# Substitutions in a minibinder against UMP-CMP kinase

The target was a eukaryotic UMP-CMP kinase.

Target sequence: MTSGAKLSNDDITVVFVLGGPGSGKGTQCEKLVQDFGFVHLSAGDLLREEQQRPGSEYGELIQNCLKEGKIVPMEVTVGLLEKAMIENDSNRFLIDGFPRQIDQALAFEKEVVKSTFIIYFECSEEVMLKRLLKRGETSGRVDDNAETIKKRFKTFLELSYPVVEHFRTQGKVKTIPSEDGVDEVYAKVKPIFTELFEQK

Starting binder sequence: ESERDVIRRTAEAILRLLKAVESDKHRELREQFIRAFEDALERMDRGDPEAAENLKNVLILLYQMMDLDEFDEWFEEGEEEERRRRQ

Folding the sequences together gives this model.
């Protein structure tokens, strides 16, 4: 029997929150939790918590992936998110740190539920770099090493751009310029959710 | 510069920062990543044909398990510890 998604968009709101380092997306998520009662799920937190849970089969798998230098199968991350969504008894979810690759996005939408939309906190490479360097300005020698690491990590982050583009071709991406201050950015974010929840 | 060379240099830089962190926050996970990076780099030095892919997977796993804001915290902790050692 072909199974569809286990949850329905008619019943819940699911928003993927994407953005690069220094984009401030965590602070924006906190405000959305406060104003709209979202449950904030971090894929990284779920993986870390499961890796440390005694007796967990997923936890053992995650530990073996780390030991053997293998990626965690997307089914594990998708399963942890689904379990958290079911256990939280909520109809409003912000999913942070996921998806980070296209196969994760496809698996989640096939096995769990279609996302309502994606909010993407866009910050130019120049602004992100300035923000990261500002945090490290008090360190002379370390600045050279940190700059090298940040540039190398930027190459690694290129894995995330196909995810945003995938959803953009579906018309599901709300792009928010995040170069202004926290309150100015939220002034652009909040109306999106106010409108969403008033359209019932 | 080849993808293999970029992956190697990125892993070596991250490994150096992970080893410089003295905080107890996420210490057990940090030690597991240190071992994973060291094992993958050793495989690469031995000419293991899967080593570059394994190293890439460890980098991806780090990215999966850490939020980007938390990763910035690791950088800041490592920079602070390295600065302290110089003084």
């Amino acid at each position: 029997m072909t199974s569809g998604a286990k949850l329905s968009n008619d019943d819940i709101t699911v928003v993927f929150v994407l953005g690069g380092p220094g984009s401030g997306k965590g602070t924006q998520c906190e405000k959305l939790v406060q104003d709209f009662g979202f449950v904030h799920l971090s894929a990284g937190d779920l993986l870390r918590e499961e890796q440390q849970r005694p007796g967990s089969e997923y936890g053992e798998l995650i530990q073996n992936c780390l030991k053997e230098g293998k990626i965690v199968p997307m089914e594990v991350t998708v399963g942890l998110l689904e379990k958290a969504m079911i256990e939280n008894d909520s109809n409003r979810f912000l999913i942070d740190g996921f998806p980070r690759q296209i196969d994760q996005a496809l698996a989640f939408e096939k096995e769990v539920v279609k996302s309502t939309f994606i909010i993407y906190f866009e910050c130019s490479e120049e602004v992100m770099l300035k923000r990261l360097l500002k945090r490290g300005e008090t360190s002379g020698r370390v600045d050279d090493n940190a700059e090298t690491i940040k540039k190398r990590f930027k190459t690694f982050l290129e894995l995330s751009y196909p995810v945003v583009e995938h959803f953009r071709t579906q018309g599901k991406v709300k792009t928010i310029p995040s170069e202004d201050g926290v309150d100015e950015v939220y002034a652009k974010v909040k109306p999106i959710f106010t409108e969403l929840f008033e359209q019932k | 510069e080849s993808e293999r060379d970029v992956i190697r240099r990125t892993a070596e830089a991250i490994l150096r920062l992970l080893k410089a962190v003295e905080s107890d926050k996420h210490r057990e996970l940090r030690e597991q990543f240190i071992r994973a990076f060291e094992d993958a780099l050793e495989r690469m030095d031995r000419g293991d044909p899967e080593a570059a892919e394994n190293l890439k997977n460890v980098l991806i796993l780090l990215y999966q398990m850490m939020d980007l804001d938390e990763f910035d915290e690791w950088f800041e902790e490592g920079e602070e510890e390295e600065r302290r050692r110089r003084q």

All structures and outcomes here were computed, so they reflect predicted interfaces rather than measured affinities.

## Round 1: L61M

With L61M in helix 3, predicted binding came out about equal to that of the parent, here the starting design. Binder Leu61 had packed against target Leu66 and Val72, while methionine lay against Cys65, Leu66 and Ile71. Binder Gln64 also gained a hydrogen bond to target Gln101. This hydrophobic patch appeared to accept either nonpolar side chain, and the parent was kept.

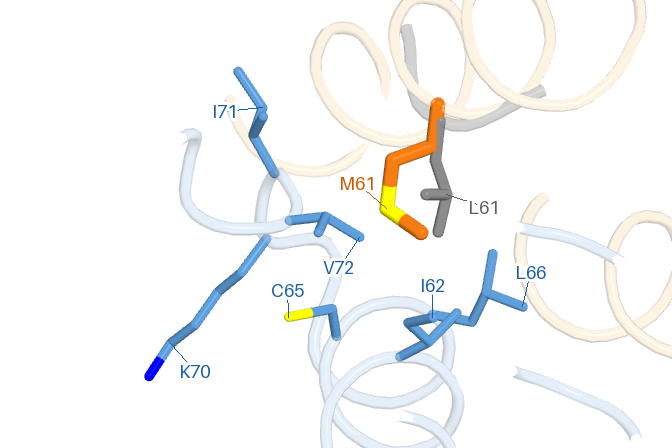
L61M near target Cys65, Leu66, Ile71 and Val72, with the old side chain gray, the new one orange and target residues blue. Only one of the repeated predictions is pictured each time, with dashes for its possible hydrogen bonds; the discussion ignores those that don't recur across predictions.

## Round 2: N57V

The model indicated that N57V, in helix 3, weakened the interface. Binder Asn57 had hydrogen-bonded to the backbone of target Gly69 and rested against Lys70 and Ile71. Valine's side chain cannot make that bond, a possible cause, but the variant could not be placed reliably enough to tell. Asn57 stayed.

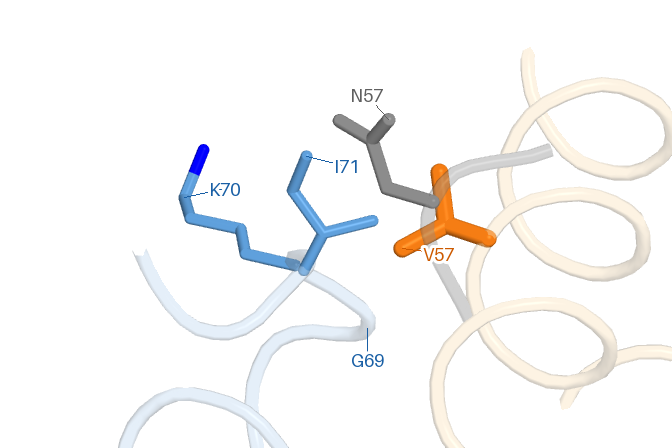
N57V beside target Gly69, Lys70 and Ile71.

## Round 3: L68D

For predicted binding, L68D in helix 4 was beneficial. Binder Leu68 had made nonpolar contacts with target Pro21, Phe153 and Leu157. Aspartate instead sat against target Gly20 and formed salt bridges with Lys25 and Arg100, suggesting that this basic site suited a carboxylate better than a hydrocarbon.

Next door, binder Asp67 lost its own bridge to target Lys25, gained a hydrogen bond to Ser42 and approached the like-charged Asp45. The L68D variant became the parent.

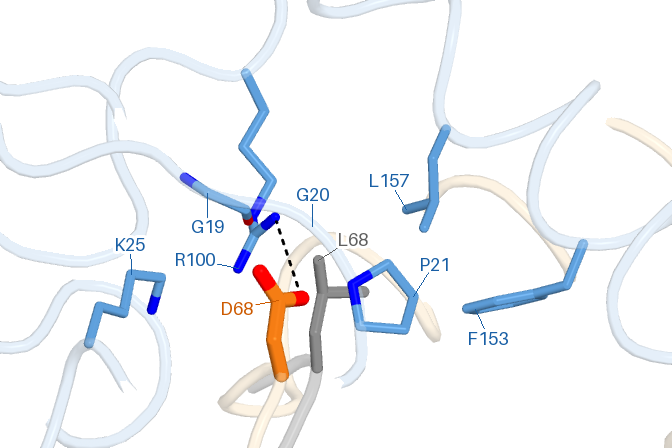
L68D among target Gly20, Pro21, Lys25, Arg100, Phe153 and Leu157.

## Round 4: M65Y

Following M65Y in helix 3, the binder was predicted to bind more weakly. Binder Met65 had nestled against target Leu47, Arg48 and Ile62, with its backbone hydrogen-bonded to Arg48. Tyrosine added a hydrogen bond to target Gln51 but lost the Ile62 contact and the backbone bond, and the binder shifted. The rigid ring may have fitted less well than a flexible chain. Met65 was retained.

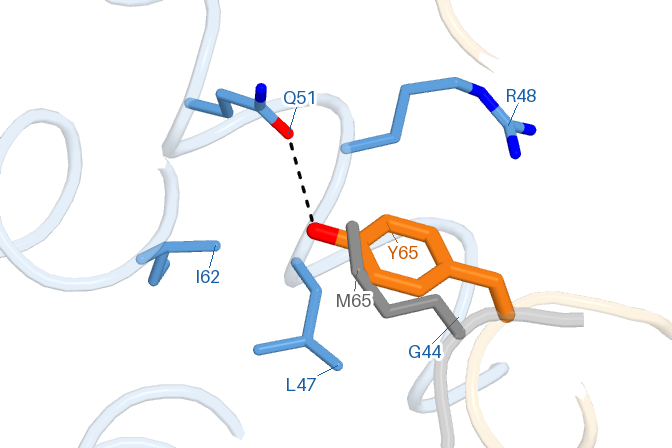
M65Y near target Leu47, Arg48, Gln51 and Ile62.

## Round 5: N54R and K56R

With N54R and K56R together in helix 3, modelled binding came out stronger than for the parent. Binder Asn54 had only grazed target Glu68 and Gly69. The longer Arg54 lay along target Glu68 and hydrogen-bonded to the backbones of Lys67 and Glu68. Binder Lys56 had brushed target Phe156, while Arg56 found no lasting partner.

The binder also moved, bringing its Arg9, Ala13 and Ile14 against target Glu147, Asp144 and Thr148, respectively. The new hydrogen bonds offered a plausible explanation, but neither substitution was tested alone. Both were carried forward.

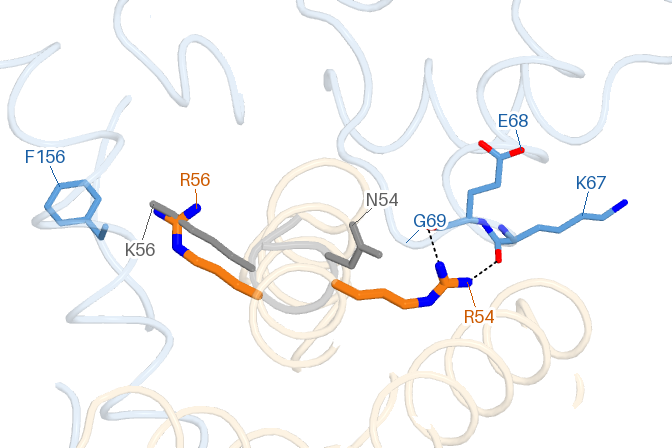
N54R and K56R with target Lys67, Glu68, Gly69 and Phe156.

## Round 6: D67H and E70D

According to the model, D67H and E70D together weakened the interface. Binder Asp67, in the loop before helix 4, had sat near the like-charged target Asp96, and histidine made only glancing contacts there. In helix 4, binder Glu70 had packed and formed a salt bridge with target Arg48, which the shorter aspartate scarcely reached.

The binder shifted, and its Arg9 lost a salt bridge to target Glu147. The lost ion pairs may have outweighed any relief from repulsion, though the two substitutions' effects could not be separated. Neither was kept.

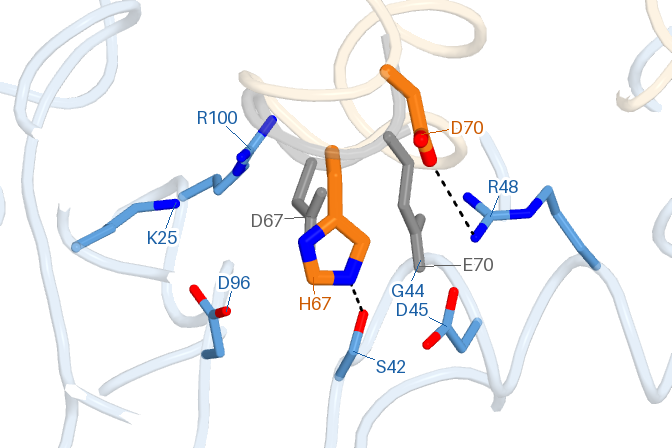
D67H and E70D near target Ser42, Asp45, Arg48 and Asp96.

## Round 7: D69A

For computed binding, D69A in helix 4 was harmful. Binder Asp69 had hydrogen-bonded to the backbone of target Gly26, whereas alanine made no stable contact. The binder moved, and helix 1 lost packing against target Arg141, Asp144 and Glu147. The carboxylate probably provided an anchor that a methyl group could not, and Asp69 stayed.

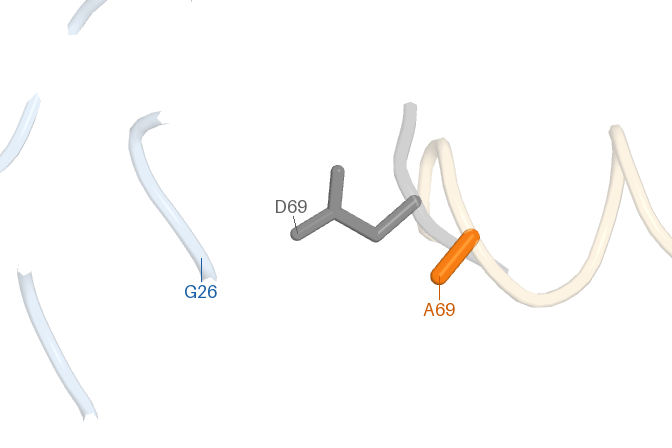
D69A beside target Gly26.

## Round 8: L61H

Following L61H in helix 3, the binder was expected to hold the target more weakly. Histidine kept leucine's contacts with target Cys65, Leu66 and Val72 and added Ile62. However, the binder shifted, separating its Arg9 from target Glu147 and its Thr10 from target Lys151. Since methionine had been tolerated here, a polar ring seemed a poor match for the nonpolar patch. Leu61 remained.

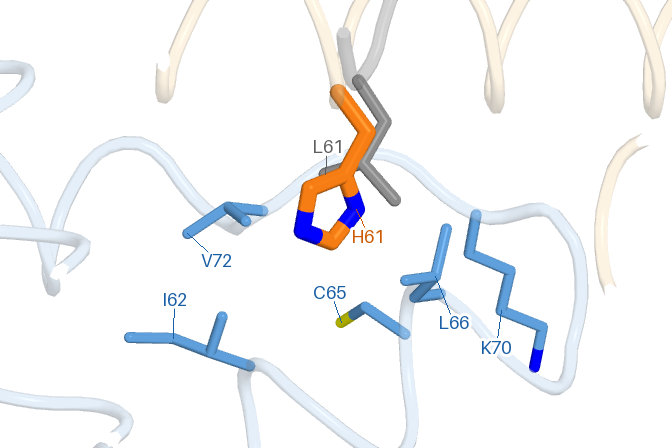
L61H among target Ile62, Cys65, Leu66 and Val72.

## Round 9: F71L

With F71L in helix 4, predicted binding came out stronger than for the parent. Binder Phe71 had leaned on target Arg152, which leucine hardly touched. Nearby, binder Asp67 regained its hydrogen bond to target Ser42, and binder Asp68 settled against target Gly20, although helix 1 lost some packing. Removing the bulky ring may have let the acidic segment seat better. This variant became the parent.

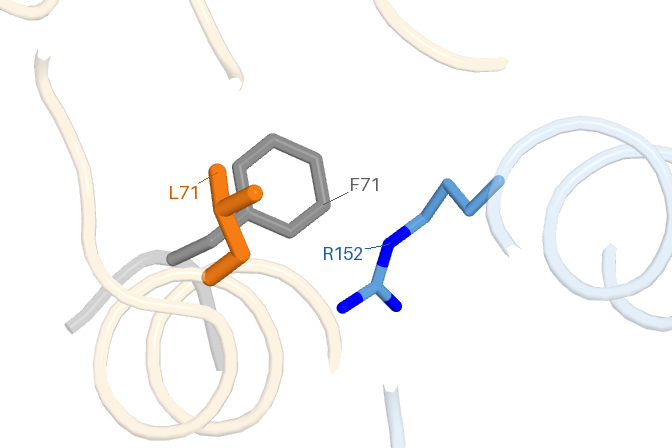
F71L beside target Arg152.

## Round 10: M65Y

On the updated parent, the model showed M65Y weakening the interface. Binder Tyr65 kept the backbone hydrogen bond to target Arg48 and added bonds to Gln51 and the backbone of Ile62. It lost methionine's packing against target Leu47 and Leu66. As in round 4, extra polar bonding apparently failed to repay lost hydrophobic contact, and Met65 was kept.

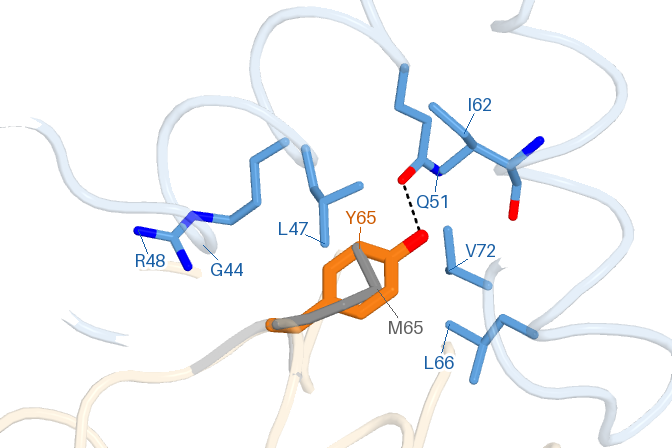
M65Y with target Leu47, Arg48, Gln51, Ile62 and Leu66.

## Round 11: E79G

For modelled binding, E79G in helix 4 was inconsequential. Binder Glu79 had rested on target Asn145, and glycine had no persistent contact. Helix 1 gained packing against target Asp144 and Asn145, while binder Asp68 lost its salt bridge to target Arg100. Gains and losses may have balanced. The parent was unchanged.

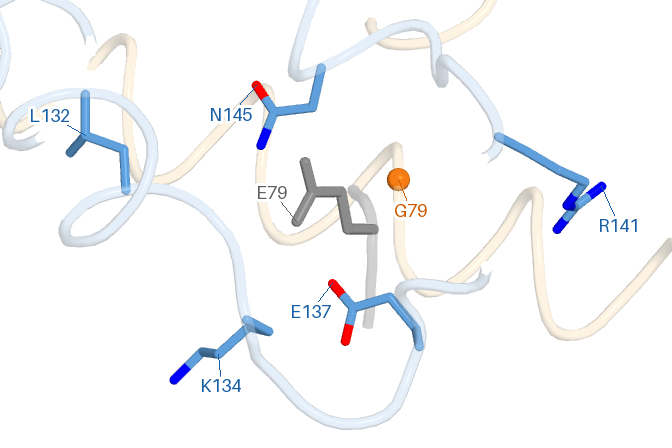
E79G near target Glu137, Arg141 and Asn145.

## Round 12: L71I

Following L71I in helix 4, the binder was predicted to bind about as strongly as before. Isoleucine packed against target Arg152, as phenylalanine once had. The gain in round 9 therefore seemed to reflect a smaller, aliphatic side chain more than the loss of that contact. Binder Leu71 stayed.

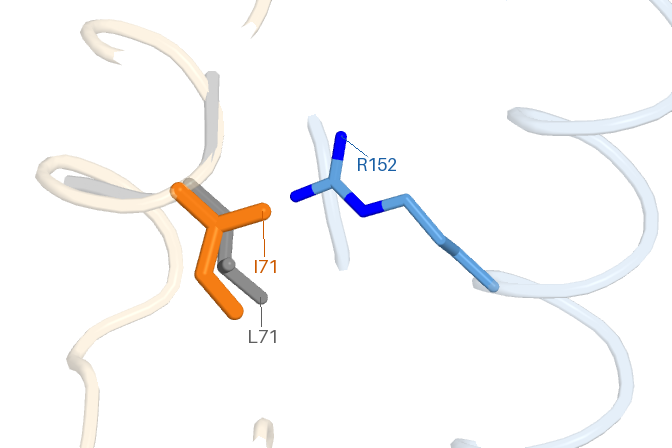
L71I beside target Arg152.

## Round 13: A36E

With A36E in helix 2, computed binding came out about level with the parent. Binder Ala36 had skimmed target Leu66, and glutamate made similarly faint contacts from Leu66 through Gly69. Binder Gln32 traded a hydrogen bond to target Gln51 for one to the Leu66 backbone. Position 36 looked peripheral, and alanine was retained.

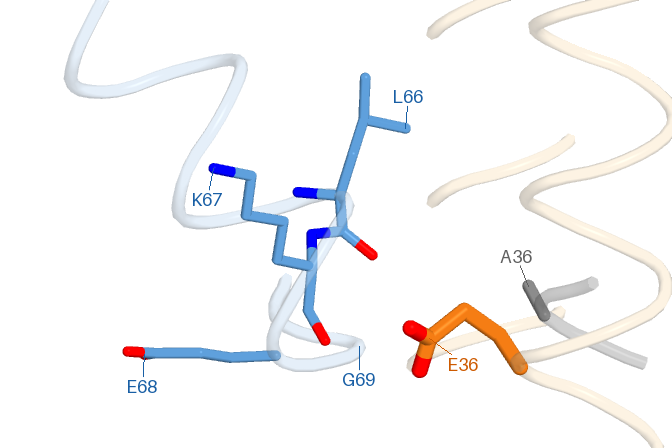
A36E alongside target Leu66, Lys67, Glu68 and Gly69.

## Round 14: D67T and F75W

In the model, D67T and F75W together weakened the interface. In the binder's loop, threonine removed the charge near target Asp45 and Asp96 but lost the hydrogen bond to Ser42. In helix 4, binder Phe75 had lain against target Arg152, whereas the larger tryptophan met Phe153. Binder Asp72 also lost its salt bridge to target Arg152. Either substitution could have been responsible, and neither was adopted.

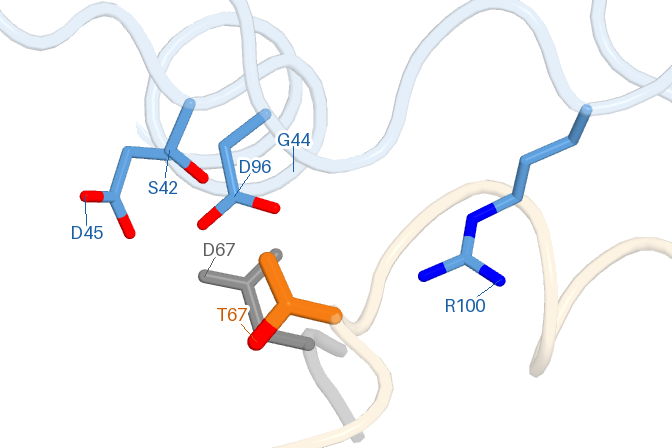
D67T near target Ser42, Asp45, Asp96 and Arg100.

## Round 15: A52Q

For predicted binding, A52Q in helix 3 made no appreciable difference. Neither alanine nor glutamine engaged the target consistently, as expected for a position outside the interface. The parent was kept.

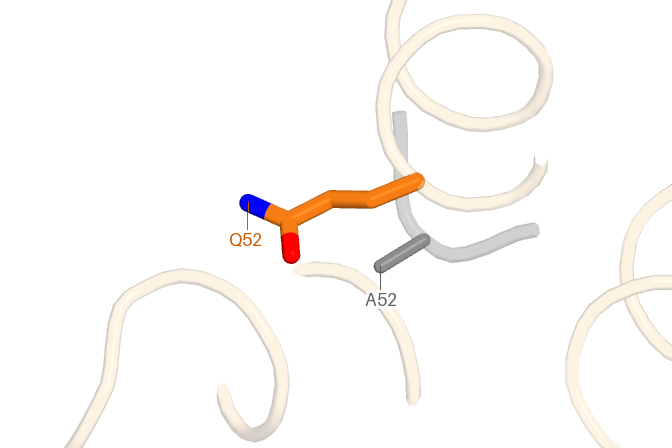
A52Q, with no target residue close enough to be drawn.

## The resulting design

The best design was the round 9 variant, carrying N54R, K56R, L68D and F71L. Its interface was modelled with confidence, and its predicted binding ranked far above that of the starting design.

Final binder sequence: ESERDVIRRTAEAILRLLKAVESDKHRELREQFIRAFEDALERMDRGDPEAAERLRNVLILLYQMMDDDELDEWFEEGEEEERRRRQ

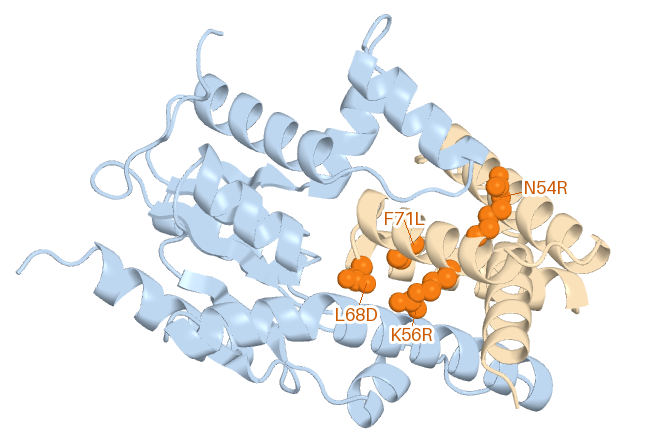
The final complex, with the target pale blue, the binder pale orange and side chains that differ from the start as orange spheres.

## What the predictions favored

The predictions favored carboxylates at the start of binder helix 4: Asp68 facing target Gly20 and Arg100, and Asp69 bonding to the target's Gly26 backbone. Binder Asp67, Glu70 and Phe75 also seemed worth keeping, although they were only replaced in pairs. At position 71, leucine was preferred to phenylalanine, and isoleucine served about as well as leucine.

In helix 3, the models favored leucine or methionine at 61 and methionine at 65, against the nonpolar surface around target Leu66. They also preferred asparagine to valine at 57. Arginines at 54 and 56 were favored as a pair, with Arg54 reaching the target backbone at Lys67 and Glu68.

The substitutions tried at binder positions 36, 52 and 79 mattered little. The predictions argued against a polar ring at 61, alanine at 69, and tyrosine at 65, even when it added hydrogen bonds.